Student: The target is a DUF2767 family protein from Enterobacterales: MQPKEEYQALYDDVCRVIGRAVVMLKESGQPITEQTLRLMLQIHNEQTKDLYLTKIYTTAKRVVG

The starting antibody Fv, numbered sequentially along each chain, is: VH: QVQLVQSGAEVKKPGSSVKVSCKASGGSFNSYFLSWVRQAPGQGLEWMGWIIPGYGFTNYAQKFQGRVIITADESSNTAYMELNSLKSEDTAVYYCAKTPYDDDDDDDDDDYWELYIWGQGTMVTVSS VL: DIVLTQTPLSLPVSLGDQASISCRSSQSLQDLFGDTDLHWYLQKPGQSPKLLIYKVSNRASGVPDRFSGSGSGTDFTLKISRVEAEDLGVYFCSQEDFSYILTFGAGTKLELK

Folding the sequences together gives this model.
């Protein structure tokens, strides 16, 4: 995979986990805010030891705020 | 490791409610999903909903929306499932189950997102 | 609504037989990262279900290597190379969507002839 394609795959995965966090918050009846999004992403980050997924969740938290 | 211990069997009349407890021992369940799954006699498994106990986020299966309430008490490491307006078809064994939490940082169990730890089940019988 | 269809519903065997259990989904299964969140549980008589295989082909801790999972898209298979008495019970496939809403197949009872 070329570096440009690898970079795009990372951004795609970051967008996917942010999107899931939004859906899960809405389904839980919670407000969708910077704080609740970061919290949902952190909850997922705490449940994995996969280094790639940790990078995705950490990046997503930074993107959100 | 972590064990989930549920409350004892219950016999209920139609129209009443039941509240089943699920206590975690040997660890905490605060940040991880805890699901309730039921099984009618001779039938398959049916997911009812989940909670993220430390944060109180919940999601319910549409079939049970409006009748089920899943809660957790962080101070006692106990989750609860309350099912209201009971009918005879609610006769089932009710299980709590969770994703892994036993985290020593290098434990392979952290690779599981699915229901790994199950309680022993609670029989709820709804009859006249 | 994703439906999981298991076949057969009952699978009579002799000890030492190979066994094969199918789970077919109503639509292709994938998680956010391209993995397939299709899992298998075994429920022995009088016991709670127990995780056997996760994400199609990964054996849970302590599960013997005579159990194997395979499949992709909509068709998934659990195989037991040599059935032992401790393997008898009901096998369920399951899937979870991106919000961790779960669905189970109806179950396959593995029983002695």
């Amino acid at each position: 995979m070329q570096p440009k394609e690898e970079y795009q795959a990372l951004y795609d995965d970051v967008c996917r986990v942010i999107g899931r966090a939004v859906v899960m918050l809405k389904e839980s009846g919670q407000p969708i805010t910077e704080q609740t999004l970061r919290l949902m992403l952190q909850i997922h980050n705490e449940q994995t030891k996969d280094l790639y997924l940790t990078k995705i969740y950490t990046t997503a938290k930074r993107v959100v705020g | 490791q972590v064990q989930l211990v549920q409350s004892g069997a219950e016999v209920k009349k139609p129209g009443s409610s039941v509240k089943v407890s699920c206590k975690a021992s040997g660890g905490s369940f605060n940040s991880y999903f805890l699901s309730w799954v039921r099984q009618a006699p001779g039938q398959g498994l049916e997911w009812m909903g989940w909670i993220i106990p430390g944060y109180g986020f919940t999601n319910y299966a549409q079939k049970f929306q409006g009748r089920v309430i899943i809660t957790a008490d962080e101070s006692s490491n106990t989750a609860y499932m309350e099912l209201n307006s009971l009918k005879s078809e609610d006769t089932a064994v009710y299980y709590c189950a969770k994703t892994p939490y036993d985290d020593d940082d290098d434990d392979d169990d952290d690779d599981y997102w699915e229901l790994y730890i199950w309680g022993q089940g609670t029989m709820v019988t709804v009859s006249s | 609504d994703i439906v999981l269809t298991q076949t057969p519903l009952s699978l009579p065997v002799s000890l030492g037989d190979q066994a094969s259990i199918s789970c077919r989904s109503s639509q292709s299964l994938q998680d956010l990262f391209g993995d397939t969140d299709l899992h298998w549980y075994l429920q022995k008589p009088g016991q709670s279900p127990k995780l056997l295989i996760y994400k199609v082909s990964n054996r849970a801790s302590g599960v013997p290597d005579r159990f194997s999972g395979s499949g992709s898209g909509t068709d998934f298979t659990l195989k037991i190379s040599r059935v032992e008495a401790e393997d008898l019970g009901v096998y369920f496939c399951s899937q979870e969507d991106f919000s961790y809403i779960l669905t189970f197949g109806a179950g396959t009872k593995l029983e002695l002839k």

Tutor: All structures and binding effects here are computed rather than measured.

Student: What do VL L32I and Y100G do? L32, in CDR-L1, rests on target R16, V17 and R20. Y100, in CDR-L3, packs against target R20, M24 and H44 and hydrogen-bonds to R20 and H44.

Tutor: Together they are predicted to impair binding, and no reliable pose emerges. Glycine cannot replace tyrosine's ring or hydroxyl, a plausible cause, though isoleucine's branching may also matter.

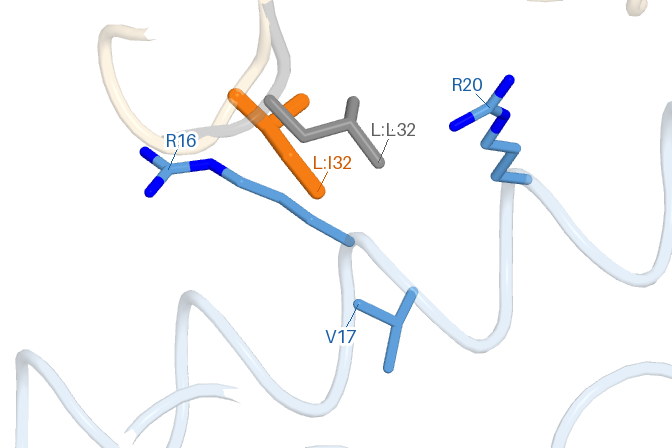
VL L32I near target R16, V17 and R20, with the old side chain gray, the new one orange and target residues blue. In every panel, a dashed line is a polar contact in that particular model; the text follows the consensus of the predictions, so the two can differ.

Student: What about VH F57Y with VL F33G? F57, in CDR-H2, contacts target L25, S28, Q30, L39, M40 and I43; F33, in CDR-L1, contacts target D13, V17 and L53.

Tutor: Computed binding goes down sharply, leaving the pose uncertain. A hydroxyl may suit the largely nonpolar patch poorly, while glycine removes a whole packing surface.

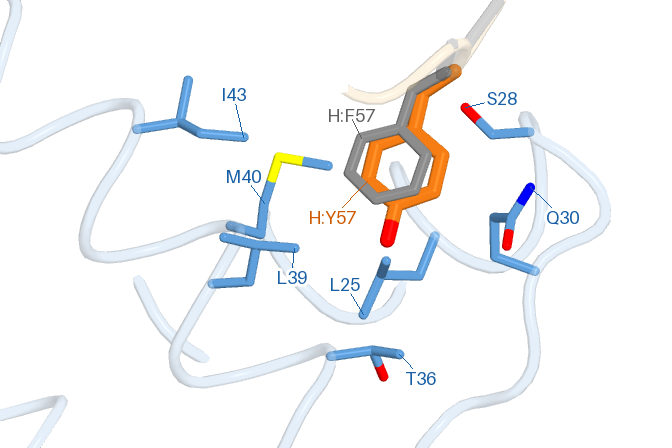
VH F57Y, overlaid on the earlier pose, near target L25, L39, M40 and I43.

Student: And VH F57K with VL F33Q, replacing the same rings?

Tutor: This is a far poorer predicted binder, again without a dependable pose. Charged or polar groups probably cover those hydrophobic surfaces badly, but the mutations' effects cannot be separated.

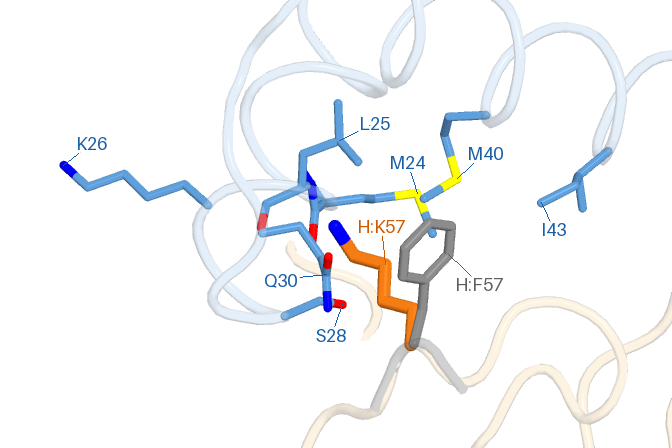
VH F57K, overlaid on the earlier pose, near target L25, M40 and I43.

Student: How do VH T99R and VL F98D fare? T99, in CDR-H3, has no consistent target contact; F98, in CDR-L3, lies against target R20 and V23.

Tutor: They are predicted to improve binding greatly, giving the best design so far. R99 grazes target Q47, and D98 brushes target R20 and M24. Hydrogen bonds from VH N59 to target E27 and VL Y100 to target R20 disappear. Aspartate may complement the positive R20, but the contacts don't explain so large a gain.

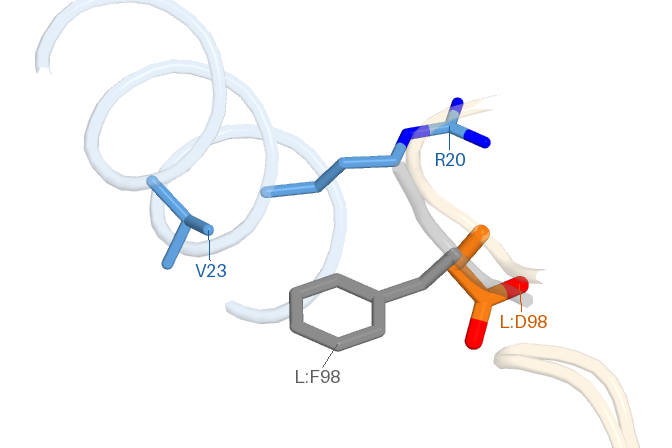
VL F98D beside target R20 and V23.

Student: With those kept, what about VH D104N and VL F33Y? D104, in CDR-H3, only skims target K49, and F33 still covers target D13, V17 and L53.

Tutor: Computed binding drops steeply, and the pose is unreliable. The added hydroxyl may be hard to accommodate against V17 and L53, though this pair alone cannot establish that.

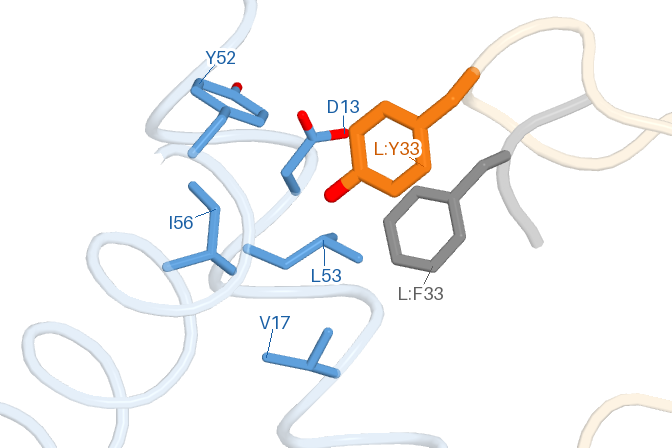
VL F33Y near target D13, V17 and L53.

Student: And VH S31T? This CDR-H1 serine hydrogen-bonds to target E46 and, through its backbone, to target Q47.

Tutor: Predicted binding is about the same, so serine stays. Threonine keeps the backbone bond but packs against E46 instead, and VH Y32 loses its bond to E46's backbone. Packing may offset the lost bonds.

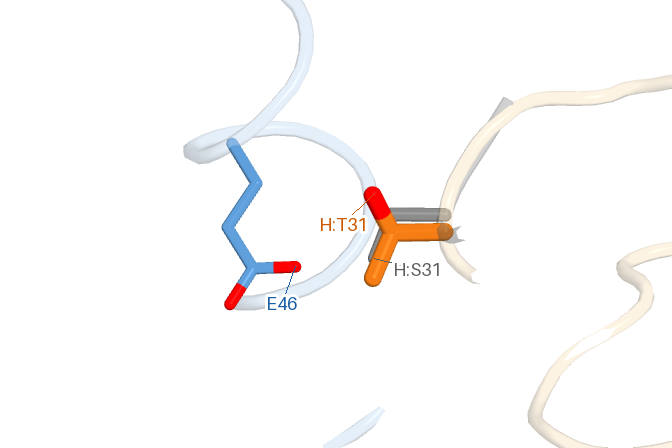
VH S31T beside target E46.

Student: What does VH D104N do alone, given that faint contact with target K49?

Tutor: It leaves computed binding essentially unchanged and is not kept. Asparagine also just skims K49, so the charge seems dispensable. That points to VL F33Y as the cause of the earlier pair's loss.

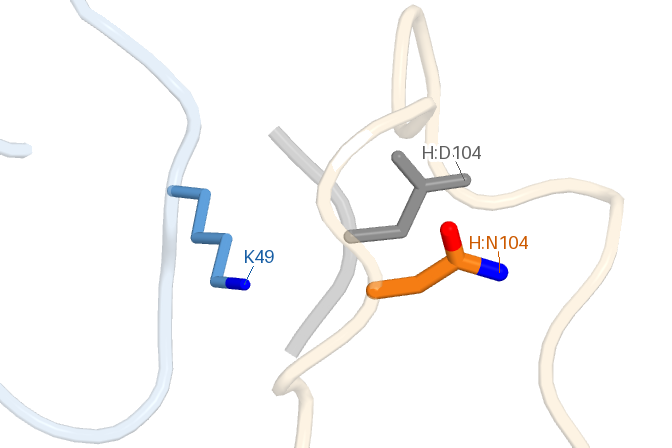
VH D104N near target K49.

Student: What about VL L32Y, where leucine now rests on target R16 and R20?

Tutor: It makes a much poorer predicted binder. Tyrosine touches only R16, although VL D98 gains packing on R20 and VH N59 on target E27. The ring probably fits this helical surface less well than leucine.

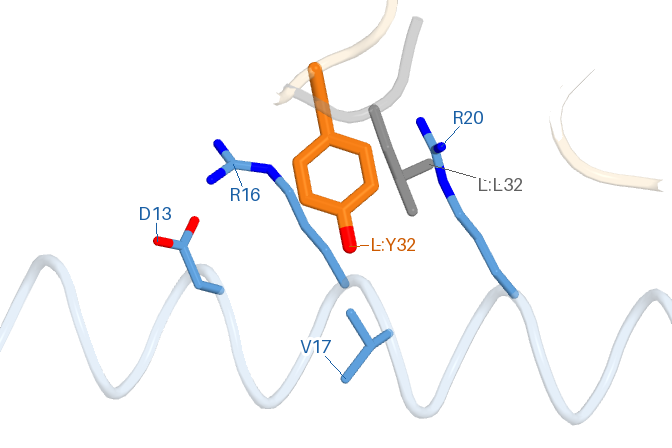
VL L32Y near target D13, R16, V17 and R20.

Student: And VH N59G? That CDR-H2 asparagine now hardly reaches target E27.

Tutor: It is predicted to impair binding severely, with no trustworthy pose. So faint a contact doesn't explain this; glycine may loosen the segment carrying VH F57.

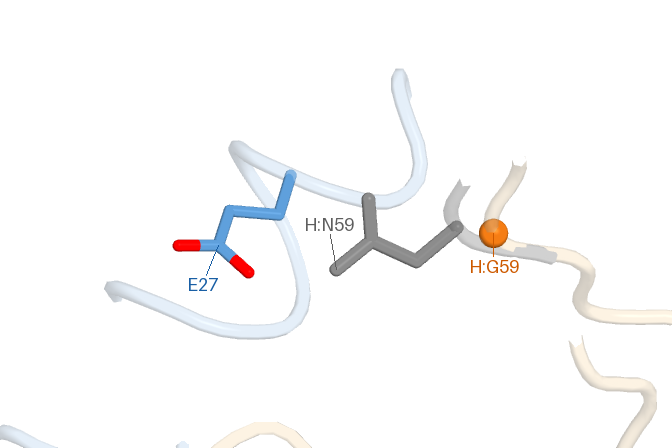
VH N59G near target E27.

Student: How about VH T58L with VL S99N? T58, in CDR-H2, hydrogen-bonds through its backbone to target S28; S99, in CDR-L3, hydrogen-bonds to target E27.

Tutor: Computed binding goes far down. L58 keeps the backbone bond, but N99 only brushes target R20, V23, M24 and E27. VH F57 loses target L39, while VH D102 gains packing on target K49. Serine's short reach may suit E27 better, though either mutation could be responsible.

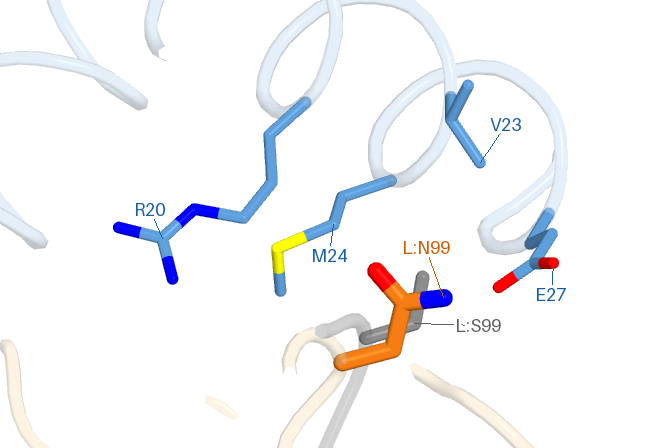
VL S99N near target R20, V23, M24 and E27.

Student: What of VH F57Q and VL L32D? F57 currently contacts target L25, Q30, L39 and M40, and L32 lies on target R16 and R20.

Tutor: The variant is a far poorer predicted binder, with an unresolved pose. Aspartate beside arginines looks attractive, but leucine probably serves by packing against their hydrocarbon stems. Glutamine also sacrifices the ring's hydrophobic surface.

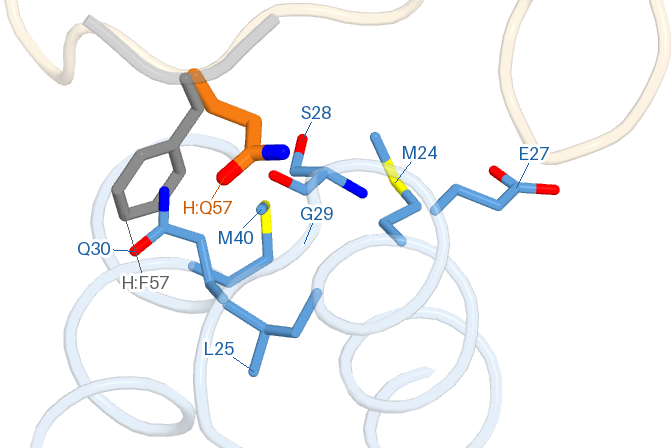
VH F57Q, overlaid on the earlier pose, near target L25, Q30 and M40.

Student: And VH Y32E with VL L32P? Y32, in CDR-H1, packs on target Q47 and hydrogen-bonds to target E46's backbone; L32 has those same arginine contacts.

Tutor: They are predicted to impair binding heavily. E32 makes no lasting contact, and P32 reaches only target R16. VH I52 loses target M40, though VL D98 gains packing on target R20. Repulsion from E46 or a proline-distorted loop could contribute.

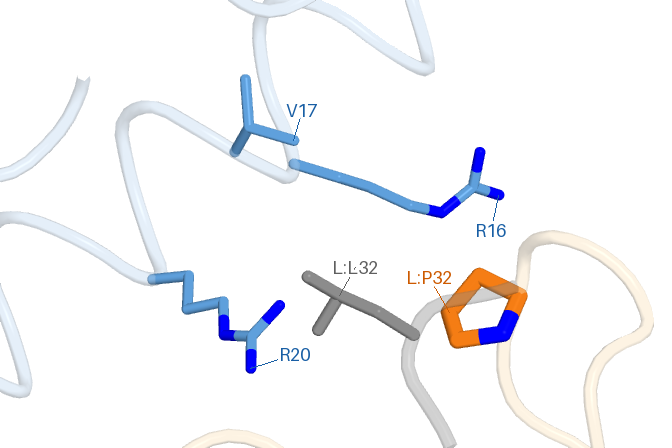
VL L32P near target R16, V17 and R20.

Student: What happens with VH Y55V? This CDR-H2 tyrosine sits against target L39 and I43.

Tutor: Computed binding goes up, making this the best design so far. Valine keeps both contacts, though VH Y32 loses its bond to target E46's backbone. A compact nonpolar side chain apparently suffices on this helix.

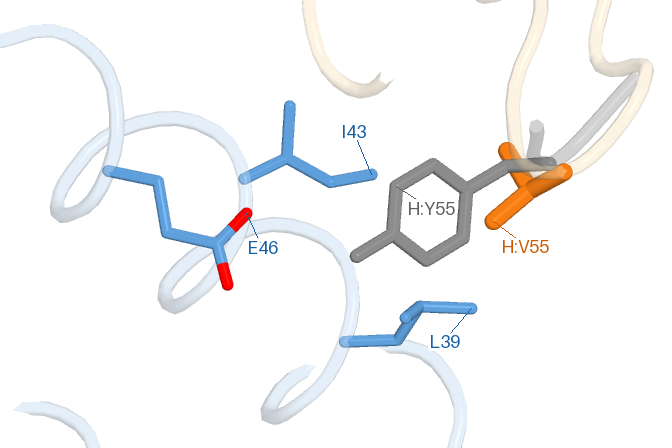
VH Y55V near target L39, I43 and E46.

Student: Building on that, what about VH D102E and VL F33L? D102, in CDR-H3, packs on target K49 and hydrogen-bonds to its backbone; F33 covers target D13, V17 and L53.

Tutor: Predicted binding falls sharply. E102 forms a salt bridge with target R20 and hydrogen bonds with target Q47, T48 and Y57, and VL Y100 regains its R20 bond. Yet L33 touches only D13. Uncovering V17 and L53 may outweigh the new polar contacts.

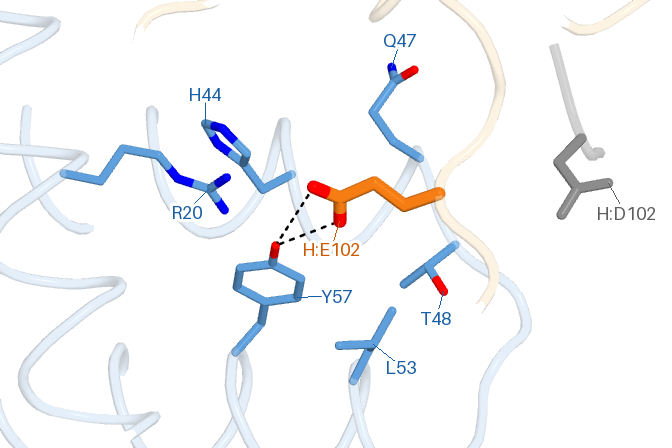
VH D102E, with the old binder overlaid on the new pose, near target R20, Q47, T48 and Y57.

Student: And VH I52T with T58H? I52, in CDR-H2, packs against target M40 and I43, and T58 has its backbone bond to target S28.

Tutor: The pair is predicted to improve binding and is kept. T52 touches only I43, and H58 preserves the backbone bond. VH S31 and Y101 gain packing on target E46 and K49 respectively, and VL Y100 bonds to target R20 again. The loops may settle more favorably, but neither mutation can be credited alone.

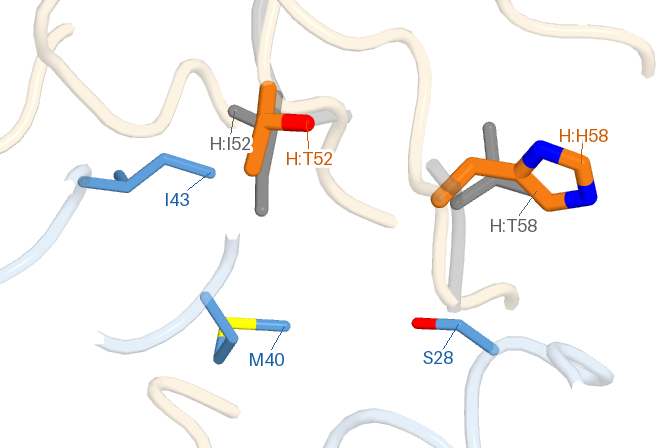
VH I52T and T58H near target S28, M40 and I43.

Student: Which design is best overall?

Tutor: That one, a far better predicted binder than the start, with a confidently modelled interface. It carries VH I52T, Y55V, T58H and T99R, plus VL F98D: VH: QVQLVQSGAEVKKPGSSVKVSCKASGGSFNSYFLSWVRQAPGQGLEWMGWITPGVGFHNYAQKFQGRVIITADESSNTAYMELNSLKSEDTAVYYCAKRPYDDDDDDDDDDYWELYIWGQGTMVTVSS VL: DIVLTQTPLSLPVSLGDQASISCRSSQSLQDLFGDTDLHWYLQKPGQSPKLLIYKVSNRASGVPDRFSGSGSGTDFTLKISRVEAEDLGVYFCSQEDDSYILTFGAGTKLELK

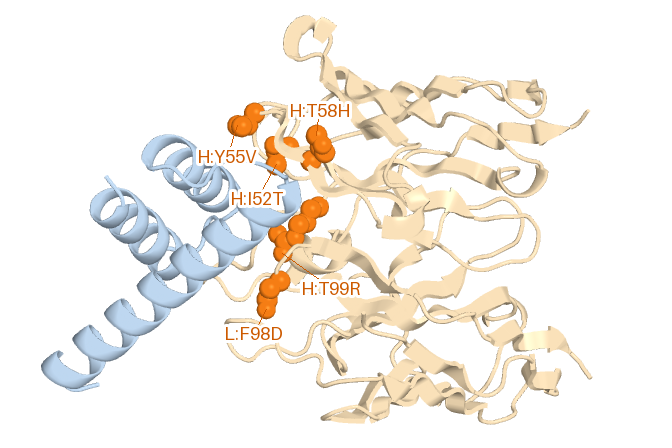
The final complex, with the target pale blue, the binder pale orange and side chains differing from the start as orange spheres.

Student: What does this target want from a binder?

Tutor: The predictions favor hydrophobic coverage of its helices: phenylalanine at VH 57 against target L25, L39, M40 and I43, phenylalanine at VL 33 against target V17 and L53, and leucine at VL 32 against target R16 and R20. VH F33 and W50, never varied, cover target M24, while compact VH T52 and V55 meet target I43.

Around this, they favor hydrogen bonds from VL Y100 to target R20 and H44, from VL S99 to target E27, and from the VH 31 and 58 backbones to target Q47 and S28. They support keeping VH R99 and VL D98 together, and disfavor glycine at VH 59 and tyrosine at VL 32 or 33. Replacing VH F57 also looks risky, although it is only ever changed alongside another mutation.